Mutations in a nanobody against a phage tail protein

The target is a phage tail protein from Enterobacteriaceae: MRHFTSNQVDTFLNAFGEPITYGESTFRAILDVRPVVIEGTEGLIEDEETFLSSKSIDISGLNLSIGSQLIVRGTDYTVYRIYNDLSGVIEIYIRVTIAGLIP

The starting nanobody, numbered sequentially along its chain, is: QVQLVESGGGSVQAGGSLRLSCAASGSISSIRLVGWFRQAPGKEREGVAALVLSLNLPYYANSVKGRFTVSLDNAKNTVYLQMNSLKPEDTALYYCAAFKSPRGLYPGGLEADYWGQGTQVTVSA

Here is the predicted structure of the unmutated complex.
């Protein structure tokens, strides 16, 4: 069984991930998409959730919340869910910000 | 439940190339990310490259950017690490690791869900 120490994890994160812009601030995160199954009117529907994984300490002072707007790879996204299980990692669920829907 | 087998290591002169393979078998549908890590004698293990499988999205350590390429062959359930322009400082034991979530990369019980046994890469001057 192999286990990363805190220092090994920090080295990986410093080398990986991509910059995410929130206002005038930048933090690093790993972008991923996972499938989900939701109930629709005619049964189960396949959908996708897009999320960022980031160290909680890297964003603790940014007041990130539901409704916050982020720039990821040059595209505007809106945060709709934040999952923090106090492991030191926060998952930030995002969807593309639709022009004309948000003034 | 998931087995990872690395192959492709060996000895090569500086400037040469090697391609590492990480073949996955078992219950692989839950795997979100595959990472390549390396450890030289007397040094801490470090991340080399990672691939977010859903997006075919690679990430690289700065020390290997432009020289190494990570890729996926879905038909073979195999992730490759193409290593070009190899340097003596790339000498290390290389591991692949599979993660059910990117959160597995962080402290607090966050470890790879599965590891390979490693494959040795030796680059001579």
């Amino acid at each position: 069984m192999r286990h990363f120490t805190s220092n090994q994890v920090d080295t990986f994160l410093n080398a990986f991930g991509e910059p995410i812009t929130y206002g005038e601030s930048t933090f690093r995160a790993i972008l991923d998409v996972r499938p989900v199954v939701i109930e629709g009117t005619e049964g189960l529907i396949e959908d996708e959730e897009t999320f960022l994984s980031s160290k909680s300490i890297d964003i603790s002072g940014l007041n990130l919340s539901i409704g916050s707007q982020l720039i990821v790879r040059g595209t505007d996204y809106t945060v709709y869910r934040i999952y923090n299980d106090l492991s030191g990692v926060i998952e930030i669920y995002i969807r593309v910000t639709i022009a004309g829907l948000i003034p | 439940q998931v087995q990872l087998v690395e192959s492709g290591g060996g000895s090569v002169q500086a400037g040469g190339s090697l391609r590492l393979s990480c073949a996955a078998s078992g219950s692989i549908s839950s795997i979100r990310l595959v990472g390549w890590f390396r450890q030289a004698p007397g040094k801490e293990r470090e991340g080399v490259a990672a691939l977010v499988l859903s997006l075919n999205l690679p990430y690289y350590a700065n020390s290997v950017k432009g020289r190494f390429t990570v890729s996926l062959d879905n038909a073979k359930n195999t992730v490759y690490l193409q290593m070009n322009s190899l340097k003596p400082e790339d000498t290390a034991l290389y591991y692949c690791a599979a993660f059910k979530s990117p959160r597995g990369l962080y402290p607090g019980g966050l470890e790879a869900d599965y590891w390979g046994q490693g494959t040795q890469v030796t680059v001579s001057a």

All structures and effects described here come from structure prediction, and no binding has been measured.

Trial 1 makes Y59->F, R103->M and L110->Q in the starting design, the first template. Y59 in CDR2 lies against target F16, G17 and I30 and hydrogen-bonds to E18 and the L31 backbone. In CDR3, R103 forms salt bridges with target D85 and E91, while L110 has no steady contact. The predicted effect is strongly negative, and no reliable pose remains. Lost polar contacts may be responsible, but the mutations cannot be separated.

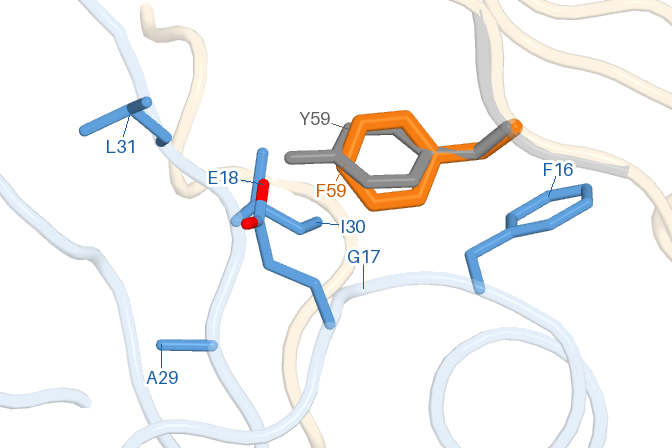
Y59->F on the earlier pose near target F16, E18 and L31, with the old side chain gray, the new orange and the target blue. Only one of the repeated predictions is pictured each time, with dashes for its possible hydrogen bonds; the text counts only contacts that most of the models share.

Trial 2 combines L55->I, Y59->S and Y106->Q. L55 rests on target L31, D32 and V33, near the Y59 site, and Y106 touches target L13, V89 and S53 through K55. The predicted effect is again strongly negative. The nanobody has no dependable placement, plausibly because two broad aromatic contacts go at once.

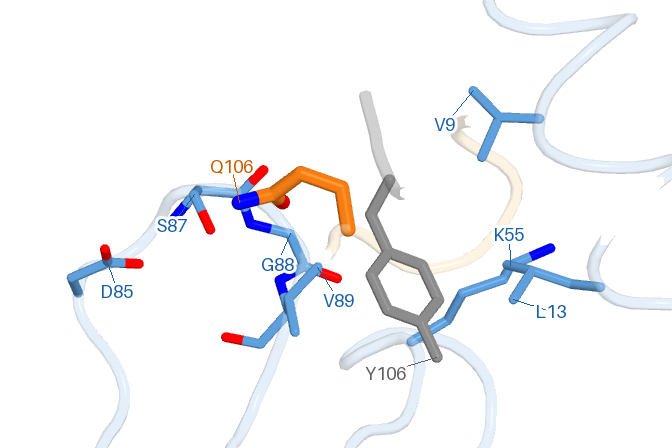
Y106->Q on the earlier pose near target L13, K55 and V89.

Trial 3 introduces A50->H, F99->Q and L105->I. All three original residues touch target phenylalanines: A50 meets F12 and F16, F99 meets F4, and L105 meets F12. A large negative effect is predicted. The pose becomes uncertain, perhaps because polar groups suit this aromatic surface poorly.

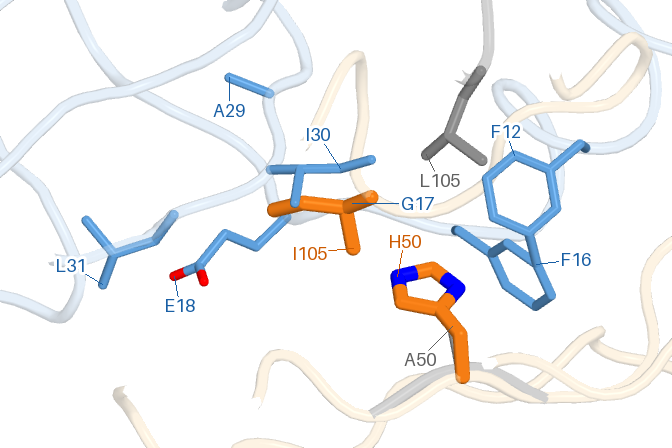
L105->I and A50->H on the earlier pose near target F12 and F16.

Trial 4 makes only P102->I, replacing a proline that touches target I30, D32 and F51. The predicted effect is negative. Isoleucine contacts target I30 and S53, while binder Y106 gains target S87 but loses L13 and S53, including a backbone hydrogen bond. The branched side chain may displace its own loop.

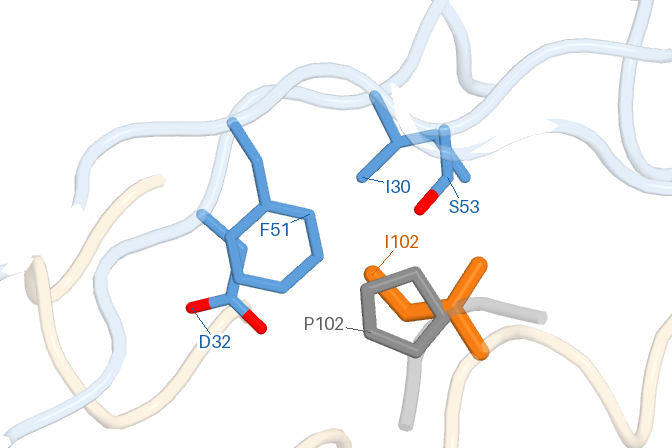
P102->I beside target I30, D32, F51 and S53.

Trial 5 brings V34->Q, L105->E and E111->K. V34 has no steady contact, L105 touches target F12, and E111 touches target H3. The predicted effect is positive, and this becomes the template. None of the new residues holds a contact, but the pose shifts: binder L33 and F99 reach target F12, and framework F37 reaches target F16. Binder P102 leaves target I30 and D32, and R103 loses target D85. Better coverage of the phenylalanines may outweigh these losses.

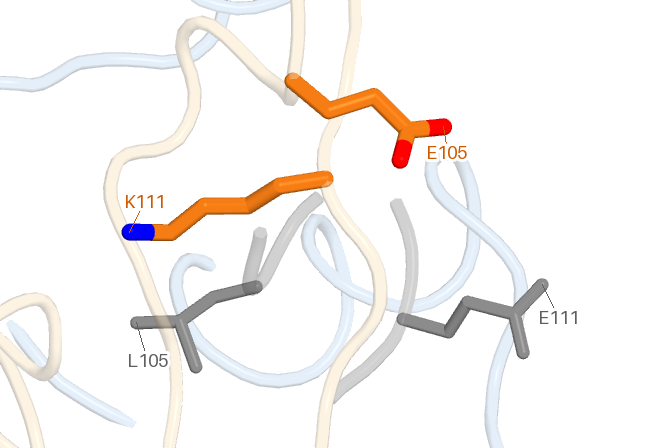
L105->E and E111->K, with the old binder overlaid on the new pose.

Trial 6 tests S54->M, L57->Y and L110->H. S54 hydrogen-bonds to target D32, L57 lies against target L31 and R73, and L110 has no regular partner. The predicted effect is strongly negative, with no convincing pose. Methionine cannot replace the serine hydroxyl, and the added bulk may crowd CDR2.

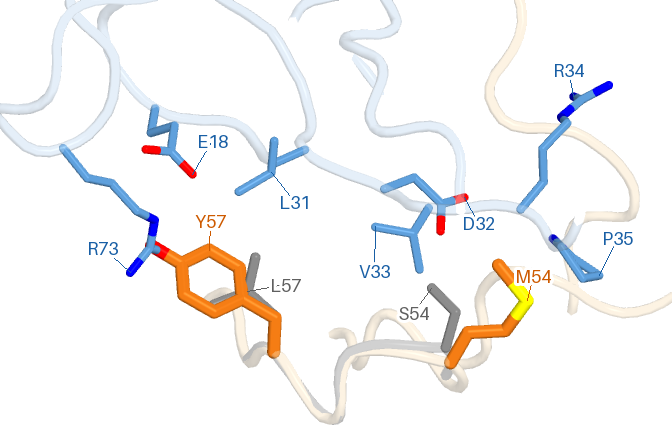
L57->Y and S54->M on the earlier pose near target L31, D32 and R73.

Trial 7 makes R32->M, L57->Y and L110->Q. Alongside the same two leucines, it changes R32 in CDR1, which pairs with target D32, bonds to the V33 backbone and touches F51. The effect is predicted to be strongly negative. No clear complex emerges, possibly through loss of the salt bridge, though Y57 is also a suspect.

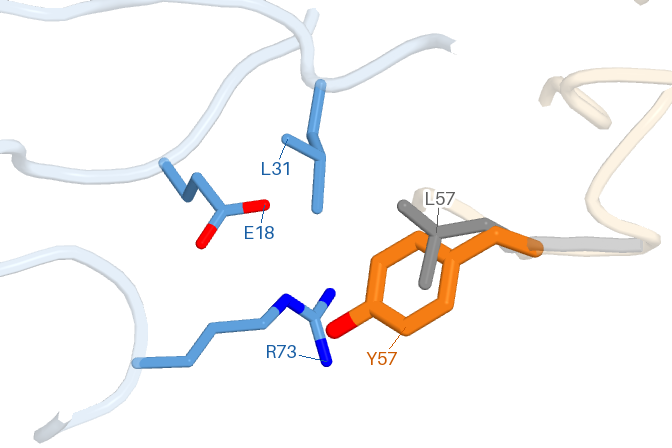
L57->Y on the earlier pose near target E18, L31 and R73.

Trial 8 is L110->F, at a position without steady contact. The predicted effect is about neutral, so the template stays. The ring reaches target F12, L13, I30, S53 and V89, and the contacts do not explain why this brings no gain.

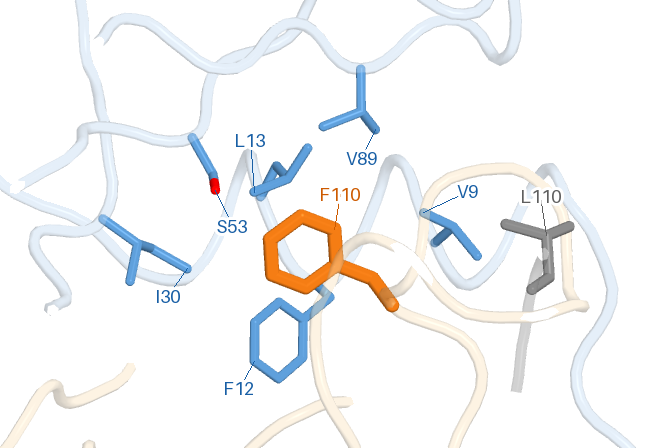
L110->F on the new pose among target F12, L13, I30 and V89.

Trial 9 combines L33->R, V52->Y and P102->I. L33 sits on target F12, V52 sits on target D32, and P102 now only grazes target D85 and E91. A strongly negative effect is predicted, and the placement is unreliable. A charge beside target F12 or a large ring at binder position 52 could each disrupt packing.

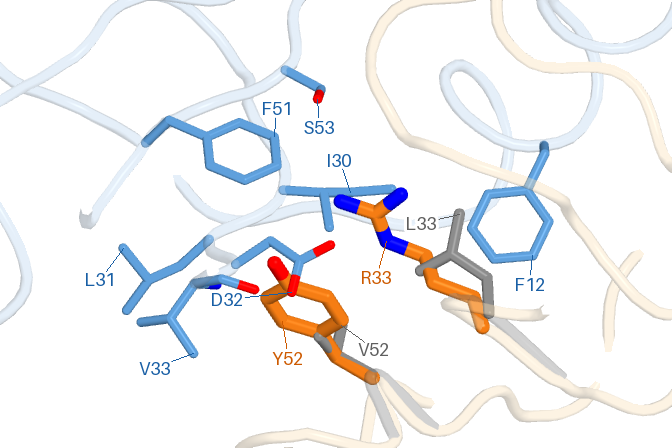
V52->Y and L33->R on the earlier pose near target F12 and D32.

Trial 10 makes A50->P, P102->A and D113->S. Only A50, against target F12 and F16, has substantial contacts. The predicted effect is strongly negative. The pose is unresolved, perhaps because proline distorts the strand leading into CDR2.

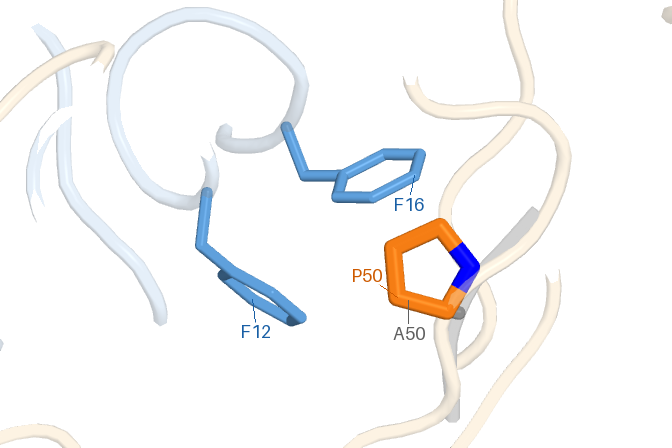
A50->P on the earlier pose near target F12 and F16.

Trial 11 is L55->W, where leucine rests on the target strand from L31 to V33. On its own it has a large negative predicted effect. No trustworthy pose survives, suggesting that tryptophan is too big here.

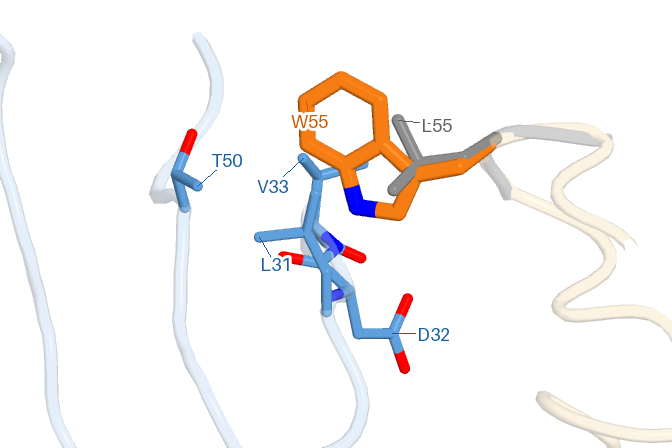
L55->W on the earlier pose near target L31, D32 and V33.

Trial 12 is A50->M, lengthening the side chain that faces target F12 and F16. The predicted effect is strongly negative, again without a reliable pose. Alanine probably fills the available space, which also fits the histidine and proline results.

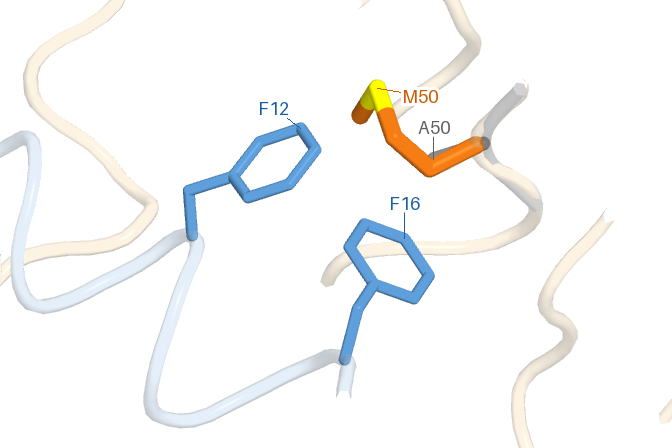
A50->M on the earlier pose beside target F12 and F16.

Trial 13 makes K100->L at a CDR3 position with no steady contact. The predicted effect is positive, and the mutation joins the template. Leucine holds no contact either, but in a shifted pose binder R32 pairs with target E91, F37 and W115 meet target T11, and R103 leaves target Y83. The benefit seems indirect, perhaps through loop shape or charge.

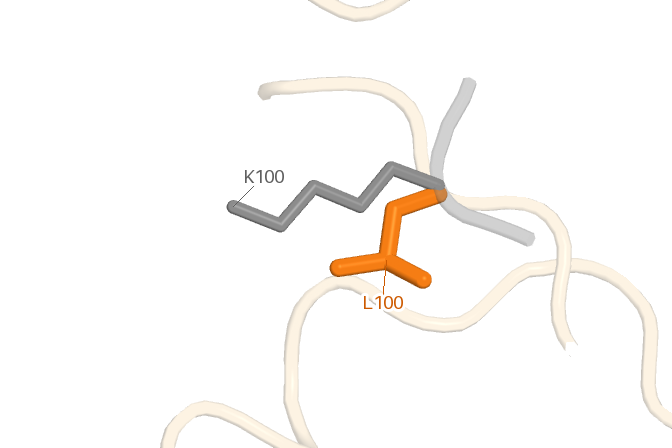
K100->L, with no target residue close enough to draw.

Trial 14 introduces L33->Y, L57->K and Y106->K. L33 touches target F12 and I30, L57 touches target L31 and R73, and Y106 brushes target D85. Here the predicted effect is negative. The pose moves, and Y33 hydrogen-bonds to target D32 but leaves I30. K57 pairs with target E18 yet sits near the positive R73, and binder R32 loses target F51 and E91. Repulsion and lost contacts may outweigh the new bonds.

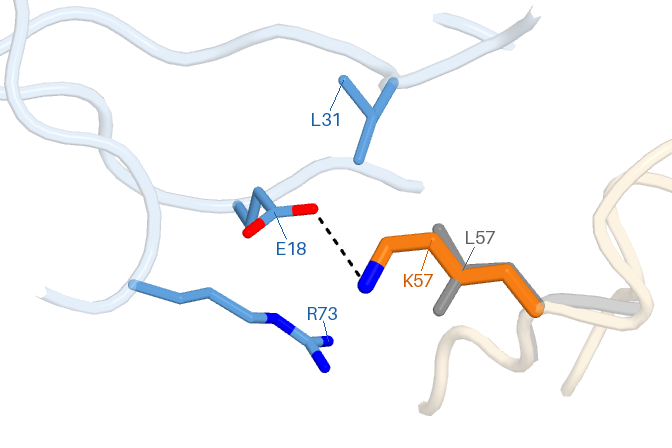
L57->K beside target E18, L31 and R73.

Trial 15 makes F99->L, G108->S and L110->I. F99 lies on target F12, and the other two have no steady partner. A positive effect is predicted, and all three enter the template. L99 keeps target F12, while S108 and I110 lightly touch target Y83 and R2, respectively. As the pose shifts, binder Y106 gains target R34 and R32 loses target E91. CDR3 may settle better, but no single mutation can be credited.

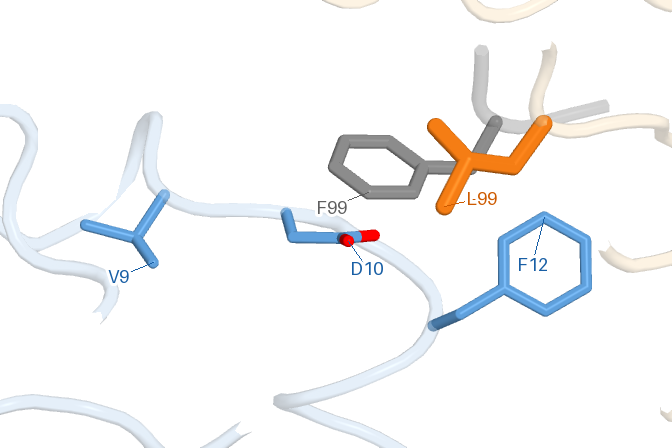
F99->L beside target V9, D10 and F12.

Trial 16 tests S54->T, L57->D and Y106->F. S54 bonds to target D32, L57 covers target L31 and R73, and Y106 now touches target R34 and hydrogen-bonds to E91. The predicted effect is strongly negative. T54 keeps its bond, D57 trades packing for a salt bridge with target R73, and F106 loses steady contact. The missing leucine surface and tyrosine hydroxyl are the likelier causes.

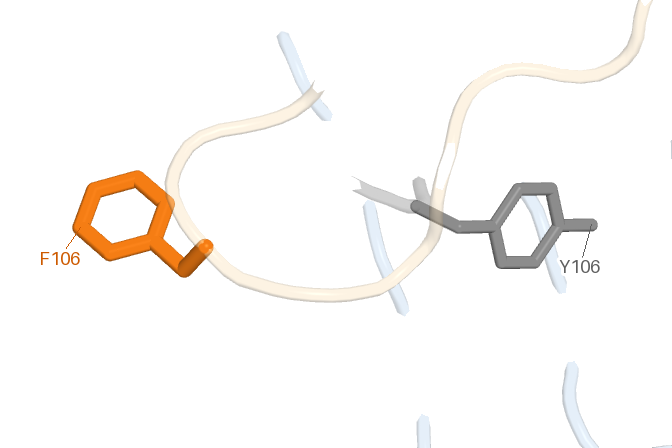
Y106->F, with the old binder overlaid on the new pose.

Trial 17 combines A50->V, Y59->W and P107->D. A50 faces target F12 and F16, Y59 bonds to target E18 and L31, and P107 rests on target Y83. The predicted effect is large and negative. The pose is uncertain, consistent with crowding at binder position 50 or loss of the Y59 hydroxyl.

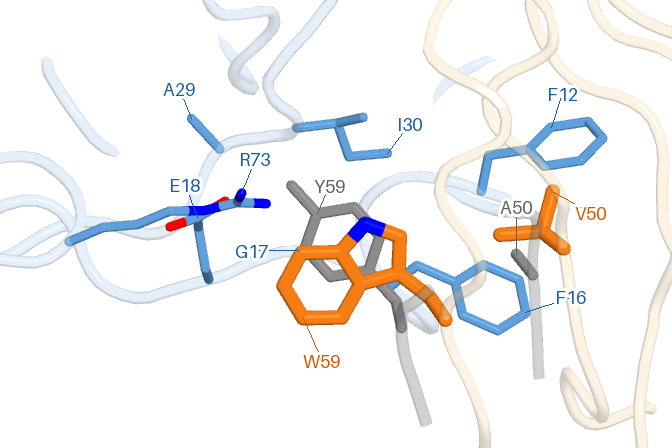
Y59->W and A50->V near target F12, F16, E18 and I30.

Trial 18 makes R32->K, L55->I and P107->F. R32 engages target D32, F51 and S53, L55 spans target L31 to V33, and P107 touches target Y83. The predicted effect is negative. K32 loses the arginine's contacts and sits near the like charge of target R34, I55 loses target D32, and F107 only skims target Y83. A looser hold around target D32 is a plausible cause.

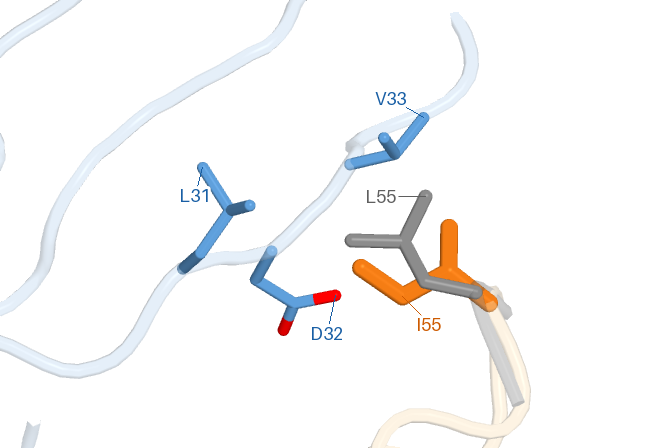
L55->I beside target L31, D32 and V33.

The best design is the template from trial 15, carrying V34->Q, F99->L, K100->L, L105->E, G108->S, L110->I and E111->K. Their combined predicted effect is strongly positive relative to the start, and the interface is modelled with confidence.

Final sequence: QVQLVESGGGSVQAGGSLRLSCAASGSISSIRLQGWFRQAPGKEREGVAALVLSLNLPYYANSVKGRFTVSLDNAKNTVYLQMNSLKPEDTALYYCAALLSPRGEYPSGIKADYWGQGTQVTVSA

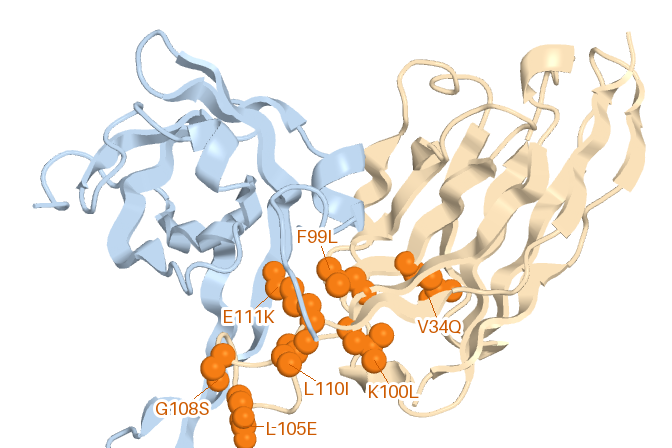
The final complex, with the target pale blue, the binder pale orange and the mutated side chains as orange spheres.

The predictions favor a binder that covers target F12 and F16 with nonpolar side chains, here L33, F37, A97, L99 and a small alanine at position 50. Along the target strand from I30 to V33, they favor moderately sized aliphatic residues at binder positions 52, 55 and 57, and a tyrosine at 59 that both packs and hydrogen-bonds. Target D32 is best met by binder R32 and a hydroxyl at 54, while binder Y106 and P107 engage target R34, E91 and Y83. Many of these preferences rest on combined mutations and are tentative.

The predicted gains come mostly from positions with little direct contact, chiefly in CDR3, and each comes with a shift in pose. The predictions argue against bulk at binder positions 50 and 55, against removing the polar groups of binder R32, Y59 and Y106, and against replacing binder L57 with a charged residue, even one that forms a salt bridge.